# Substitutions in a minibinder against a bacterial low-complexity protein

A loop tryptophan, with arginines to one side and nonpolar residues to the other, lay at the centre of the site on the target, a bacterial low-complexity protein.

Target sequence: MEFMLKSLQLTQNDIIKKVSQGIRSFQHMFFVKGRYCKLNLDGINFLGSNFREAFLDYCSFVKADLEMVHCNGVDARNVNFLKAKMDRARMWMASLIGCNFQEAMMRYVWAIEANFRGSSFSKADLSGSNLAGVDFSDADLTGTNLSNTDLTSARFTGARLCGTILNGAQLFGADFRGIAELSDIKIDGRTAYLKSRWDHDMEDYLAAQLSPNHA

Starting 67-residue minibinder: MTLEELLEIIKTSDDPEVVEDAFQEYLQGKYTKEGIREVIKVIKENKNENLKEYKIIIKVAEMLLKS

Modelled complex:
Amino acid sequence: MEFMLKSLQLTQNDIIKKVSQGIRSFQHMFFVKGRYCKLNLDGINFLGSNFREAFLDYCSFVKADLEMVHCNGVDARNVNFLKAKMDRARMWMASLIGCNFQEAMMRYVWAIEANFRGSSFSKADLSGSNLAGVDFSDADLTGTNLSNTDLTSARFTGARLCGTILNGAQLFGADFRGIAELSDIKIDGRTAYLKSRWDHDMEDYLAAQLSPNHA
Amino acid sequence: MTLEELLEIIKTSDDPEVVEDAFQEYLQGKYTKEGIREVIKVIKENKNENLKEYKIIIKVAEMLLKS
Repeated sequence: MEFMLKSLQLTQNDIIKKVSQGIRSFQHMFFVKGRYCKLNLDGINFLGSNFREAFLDYCSFVKADLEMVHCNGVDARNVNFLKAKMDRARMWMASLIGCNFQEAMMRYVWAIEANFRGSSFSKADLSGSNLAGVDFSDADLTGTNLSNTDLTSARFTGARLCGTILNGAQLFGADFRGIAELSDIKIDGRTAYLKSRWDHDMEDYLAAQLSPNHA
Repeated sequence: MTLEELLEIIKTSDDPEVVEDAFQEYLQGKYTKEGIREVIKVIKENKNENLKEYKIIIKVAEMLLKS
């Protein structure tokens, strides 16, 4: 009977019914390849749940618990993750275009090759995460904590990096050309920017950030 | 998860999610670029690369070889 619990798939109507009945916890549940559209799932507990390859367009997860969720290959756009708890989520090659991650907790996530084009991470905490190959094109990274991340080959065309924290980040091969705004970034002696690409006028800004006399 | 254990799972499991989870567990331990190359090889030899789960594993593995 244990394998039957692993195969239990909740449909969109199942979720709607359970939420209408006051159920607020869906820990370790299966939503694999399911289509869930325009659902209000704010504040719901999805700890450890499996969303592999699900479609989540226009859903809301404001303040939801999405810690340790399996989201590899999800296809979602315009999802609201404001203040969601997403620490240690697995998001390999997830497509999360135009999403709101403002103030989300996303520490130690595995989001290799994820597509975050046009998403907001204002004041989000992505520290310690593996973000190699991530597409941050047109993203708002204002006040975002990217400390100690792997950003190898990440793309930032059109992004806003105002007050963004990159202390200890690995930026090998990262592409910062065409940034919409760059100001007040934090880098330190541990930030590895070998082979990263920057617009020419921004190289002097970077050198000033590493100067011993910089305040 | 050792490389040898992972490769055996790739060769014997019919469930792509089991393979994906095993690969994640391998990455959380001590892995090498040589091991990552062997994973790619064994998947290509034993699996249908058109399945999305294997495409994801291979793409992630290829990115890790750049890191």

All structures and binding outcomes were computer predictions rather than measurements. Each design was built from, and compared with, the best so far, called the template.

Initially, binder Glu20, Phe23, Gln24 and Leu27 in helix 2, with Ile56 and Val60 in helix 4, surrounded target Trp92. Binder Glu17, Glu20 and Asp21 formed salt bridges with target Arg52, and Asp21 also reached target Arg90.

## Met63Ser

With Met63Ser, predicted binding held about steady, and the template was unchanged. In helix 4, methionine had rested against target Ile112, Glu113, Ala132, Gly133 and Ser153. Serine reached only Glu113, but hydrogen-bonded to it, perhaps offsetting the lost packing.

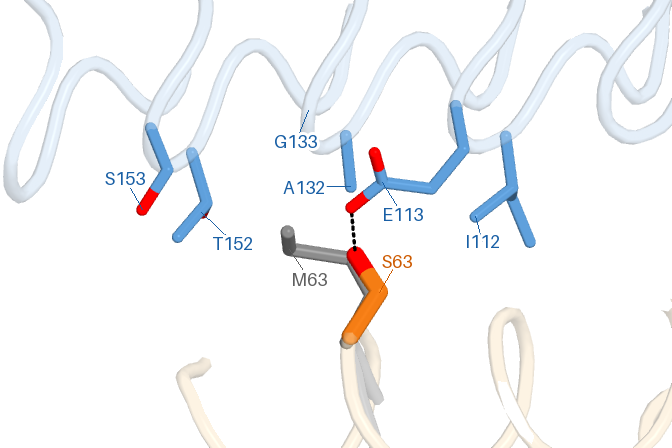
Met63Ser near target Ile112 and Glu113, with the old side chain gray, the new one orange and target residues blue. Each close-up shows one of several predicted models, with close polar atoms joined by dashes; only those that persist from model to model count as bonds in the text.

## Leu64Tyr

With Leu64Tyr included, the binder was expected to underperform the template. Tyrosine kept this helix 4 position's contact with target Ile112 and hydrogen-bonded to target Asn130. Contacts along helix 2 rearranged, and the loss of binder Asp21's salt bridge to target Arg52 may have contributed.

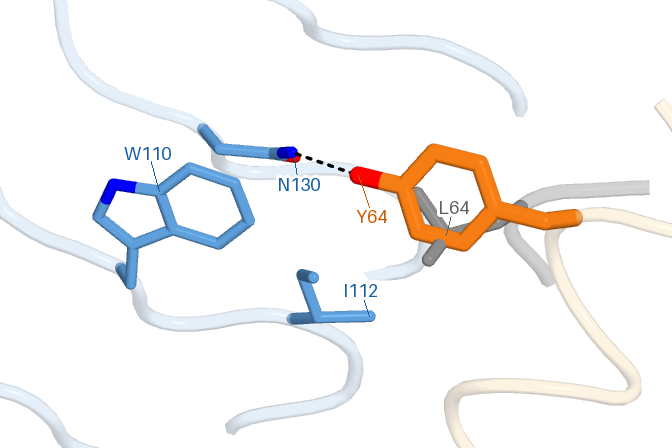
Leu64Tyr beside target Trp110, Ile112 and Asn130.

## Glu20Met

As a result of Glu20Met, predicted affinity fell sharply. The helix 2 glutamate had paired with target Arg52, hydrogen-bonded to Asn72 and touched Trp92. The variant could not be placed reliably, suggesting that a neutral chain could not replace those polar interactions.

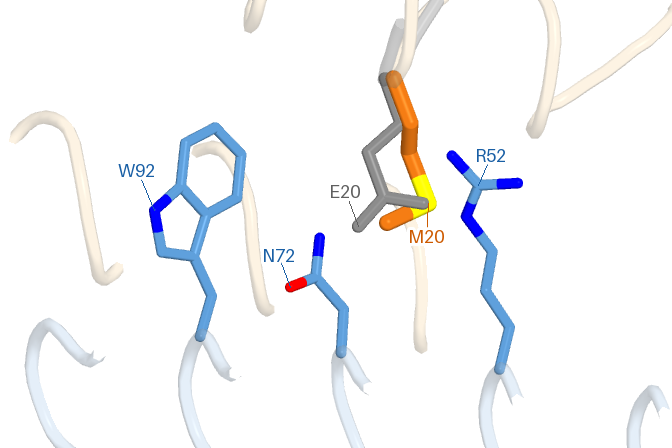
Glu20Met overlaid on the template's pose, with target Arg52, Asn72 and Trp92.

## Glu20Tyr

The Glu20Tyr variant's modelled binding was judged far worse, with no dependable bound arrangement. An aromatic ring might have suited target Trp92, but this second loss pointed to a need for the carboxylate beside target Arg52 and Asn72.

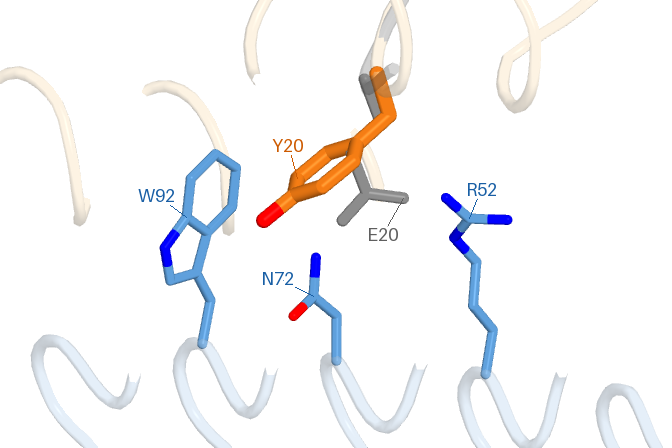
Glu20Tyr overlaid on the template's pose, with target Arg52, Asn72 and Trp92.

## Lys52His + Val60Trp + Ser67Arg

The Lys52His + Val60Trp + Ser67Arg mutant showed diminished predicted binding. Binder His52 traded target Glu53 and Gly73 for Met93, binder Trp60 added target Trp110 and Asn130, and binder Arg67 paired with target Asp150. However, the binder shifted, and its Glu20 and Asp21 lost their salt bridges to target Arg52. Tryptophan's bulk may have moved it, although no substitution was isolated.

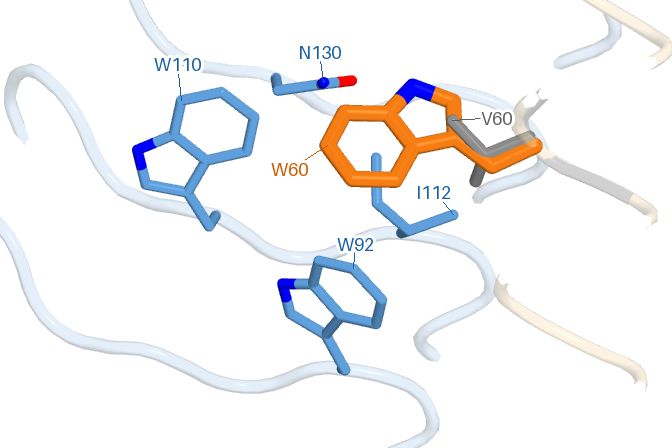
Val60Trp with target Trp92, Trp110, Ile112 and Asn130, the old binder overlaid on the new pose.

## Glu17Gln

Glu17Gln left binding roughly level, according to the model, and was not adopted. Glutamine in helix 2 still lay against target Arg52 without the salt bridge, so this charge seemed dispensable while binder Glu20 and Asp21 remained.

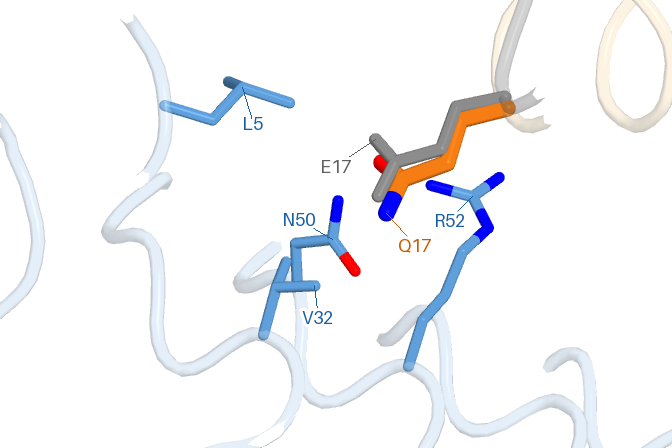
Glu17Gln near target Val32, Asn50 and Arg52.

## Met63Ile

A binder carrying Met63Ile was predicted to fall far below the template. No trustworthy placement emerged to compare with methionine's packing around target Ile112 and Ala132. Since serine had been tolerated, lost packing alone did not explain the result.

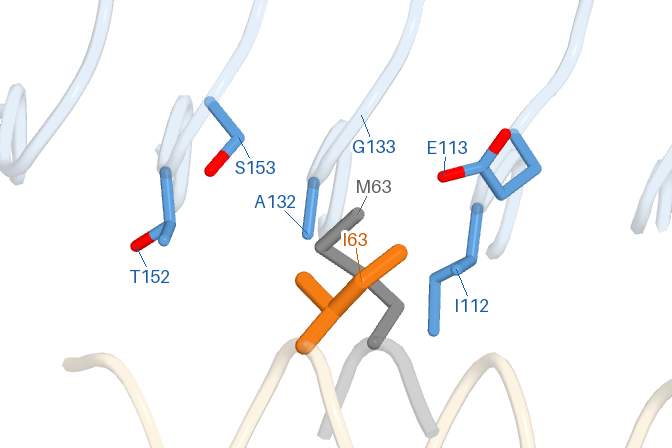
Met63Ile near target Ile112, Glu113 and Ala132.

## Met63Lys

Met63Lys decreased computed affinity. Lysine kept most of methionine's contacts, lost target Ser153 and formed a salt bridge with target Glu113. Bringing a charge beside the target's nonpolar Ile112 and Ala132 may have cost more than that pairing returned.

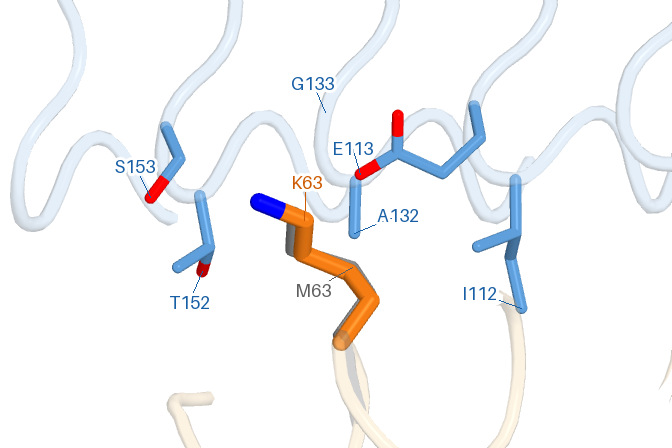
Met63Lys near target Ile112, Glu113, Ala132 and Ser153.

## Glu17Asp + Glu20Arg + Gln24Val

The Glu17Asp + Glu20Arg + Gln24Val variant was judged far worse in predicted binding, and its position was uncertain. The original helix 2 residues had engaged target Arg52, Asn72, Arg90 and Trp92. Charge reversal at binder position 20 was a plausible cause, though inseparable from the other substitutions.

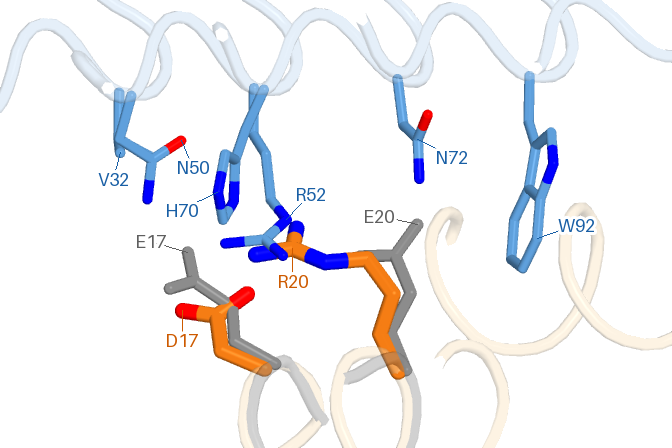
Glu20Arg and Glu17Asp overlaid on the template's pose, near target Arg52, Asn72 and Trp92.

## Asp21Pro + Phe23Leu + Lys52Leu

In the Asp21Pro + Phe23Leu + Lys52Leu mutant, modelled binding was diminished. Proline gave up the salt bridges to target Arg52 and Arg90 and may have strained helix 2. Binder Leu23 still touched target Trp92, while binder Leu52 lacked lysine's hydrogen bond to the target Gly73 backbone. Their separate effects were unresolved.

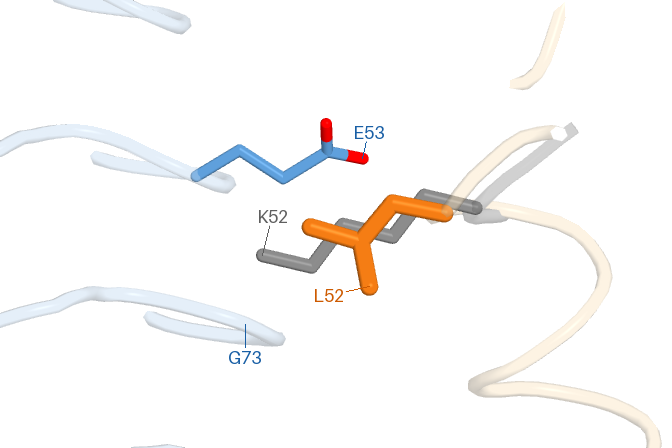
Lys52Leu beside target Glu53 and Gly73.

## Gln28Phe

When Gln28Phe was tried, predicted binding dropped. The helix 2 glutamine had only grazed target Arg90 and Trp110, whereas phenylalanine lay against both. Binder Lys52 lost its hydrogen bond to target Gly73, but the contacts offered no clear explanation.

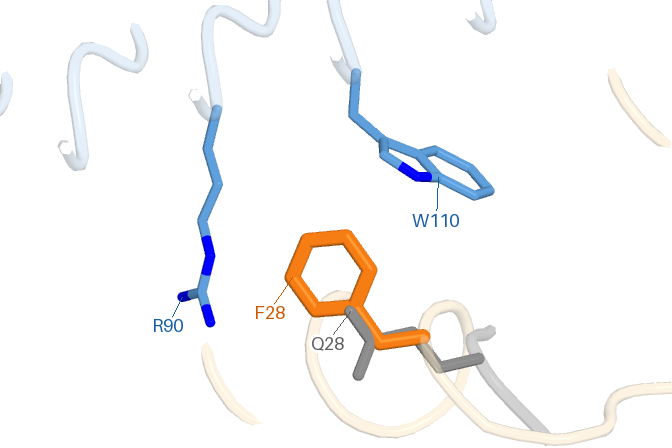
Gln28Phe beside target Arg90 and Trp110.

## Lys52Arg

With Lys52Arg, the binder was expected to track the template closely, and lysine was retained. Arginine in helix 4 preserved the positive charge, the contact with target Glu53 and the hydrogen bond to the target Gly73 backbone, consistent with a conservative exchange.

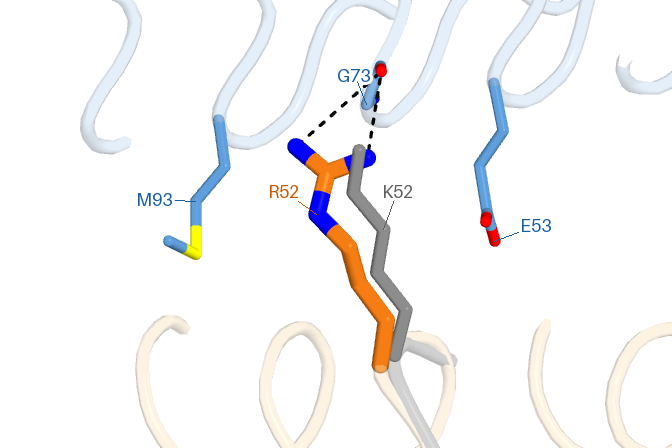
Lys52Arg near target Glu53, Gly73 and Met93.

## Ile56Arg

As a result of Ile56Arg, predicted affinity increased, and this design became the template. Arginine kept isoleucine's packing from helix 4 against target Trp92 and Met93, added target Asn72 and formed a salt bridge with target Glu53. Its long stem and charged tip apparently outweighed both the nearby positive charge of target Arg52 and the contacts lost by binder Lys52 and Glu53.

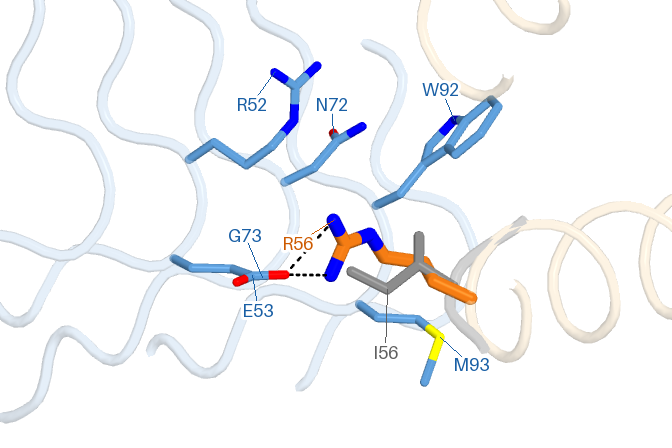
Ile56Arg among target Arg52, Glu53, Asn72, Trp92 and Met93.

## Glu62Lys

The Glu62Lys variant's computed binding was judged about equivalent to the new template's, and it was not kept. Neither side chain at this helix 4 position made lasting contact with the target, probably explaining why charge reversal mattered little.

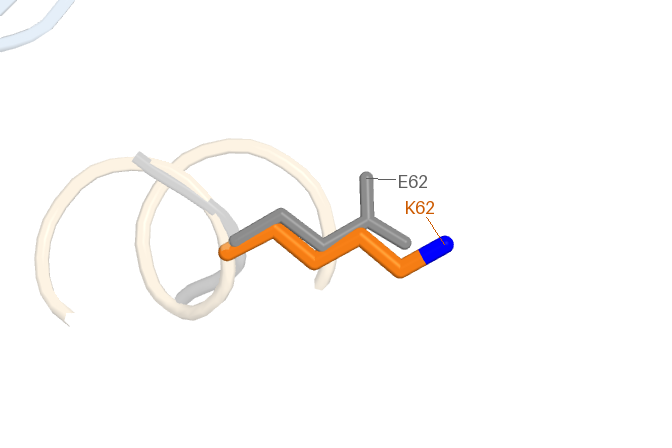
Glu62Lys, with no target residue close enough to draw.

## Arg56Gly

The Arg56Gly mutant had weaker predicted binding. Glycine only brushed target Met93, giving up the salt bridge to target Glu53 and the packing against Asn72 and Trp92. This supported a direct contribution from arginine, although glycine may also have loosened helix 4.

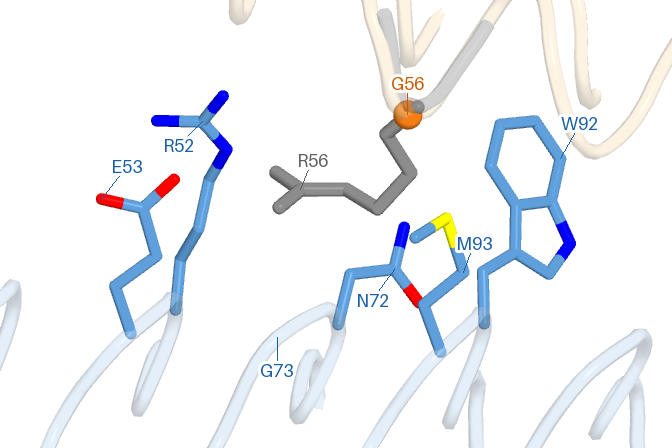
Arg56Gly near target Glu53, Asn72, Trp92 and Met93.

## Gln28Glu

With Gln28Glu, binding rose according to the model, and the substitution was carried forward alongside Ile56Arg. In the template, binder Gln28 now hydrogen-bonded to target Arg90 and lay against Trp110. Glutamate kept that packing and formed a salt bridge with Arg90. Given phenylalanine's earlier result, complementary charge seemed more useful here than nonpolar bulk.

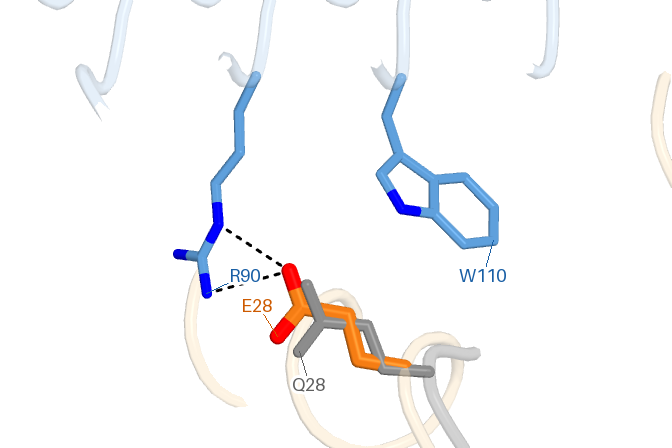
Gln28Glu beside target Arg90 and Trp110.

## Asp15Asn + Glu49Leu + Met63Thr

With Asp15Asn + Glu49Leu + Met63Thr, the binder was predicted to outbind the template, and all three were kept. Binder loop positions 15 and 49 had no persistent target contact before or after. Threonine retained target Ile112 and Ala132, released Gly133 and Ser153, and hydrogen-bonded to Glu113. Its hydroxyl, which isoleucine lacks, may have suited this partly polar patch, but the gain could not be assigned to one substitution.

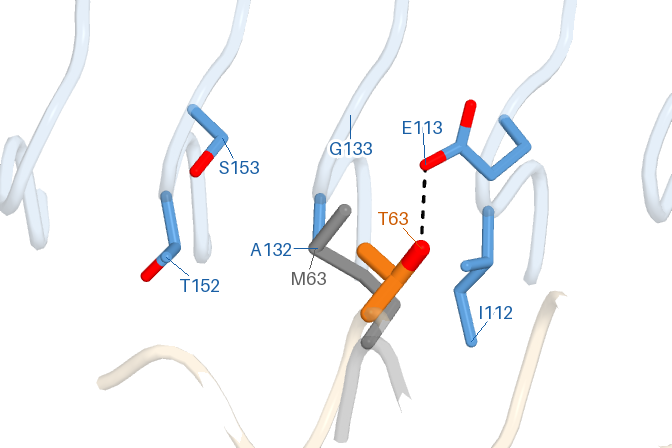
Met63Thr near target Ile112, Glu113 and Ala132.

## Glu20His + Ile57Trp + Ser67Asn

Glu20His + Ile57Trp + Ser67Asn greatly decreased predicted affinity and left no reliable placement. Binder Ile57 had only skimmed target Trp92, and binder Ser67 target Thr152 and Phe172. Losing glutamate's bonds to target Arg52 and Asn72 fitted the earlier results, though the other substitutions could have contributed.

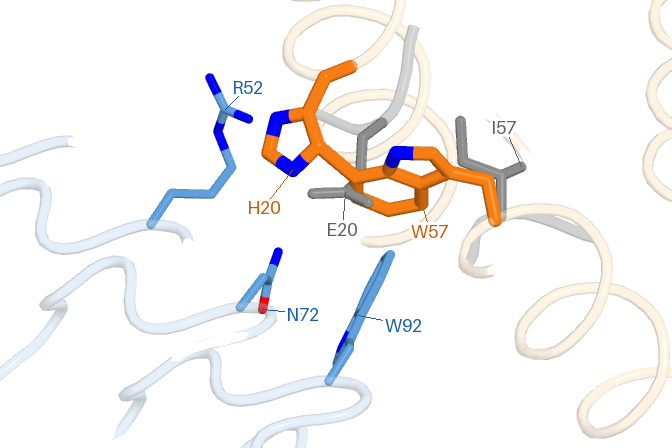
Glu20His and Ile57Trp near target Arg52, Asn72 and Trp92.

## The final design and the target's preferences

The best design carried Asp15Asn + Gln28Glu + Glu49Leu + Ile56Arg + Met63Thr. Its predicted binding was far better than the starting design's, and its interface was modelled with confidence.

Final sequence: MTLEELLEIIKTSDNPEVVEDAFQEYLEGKYTKEGIREVIKVIKENKNLNLKEYKRIIKVAETLLKS

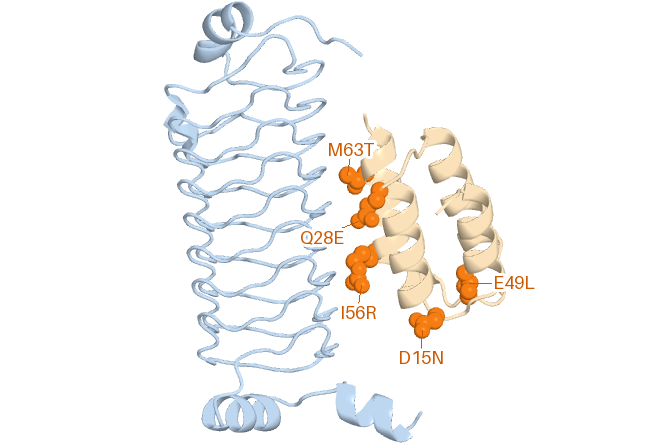
The final complex, with the target pale blue, the binder pale orange and side chains that differ from the start as orange spheres.

The predictions favored a binder that enclosed target Trp92 and matched the charges around it. Binder Phe23, Gln24, Leu27 and Val60 supplied packing against that ring, and Leu64 met target Ile112. Helix 2 did best with acids facing target Arg52 and Arg90: Glu20 above all, with Glu28 and probably Asp21, whereas position 17 tolerated glutamine. On helix 4, the predictions favored arginine at 56, which both packed and paired with target Glu53. Binder position 63 accepted methionine or a small hydroxyl-bearing residue able to hydrogen-bond to target Glu113.

The predictions disfavored every design that replaced binder Glu20, as well as glycine at 56, isoleucine or lysine at 63, phenylalanine at 28 and tyrosine at 64. Tryptophan at 60 and proline at 21 were suspect, though tried only in combinations. Overall, they favored complementary charge that preserved existing packing over added aromatic bulk.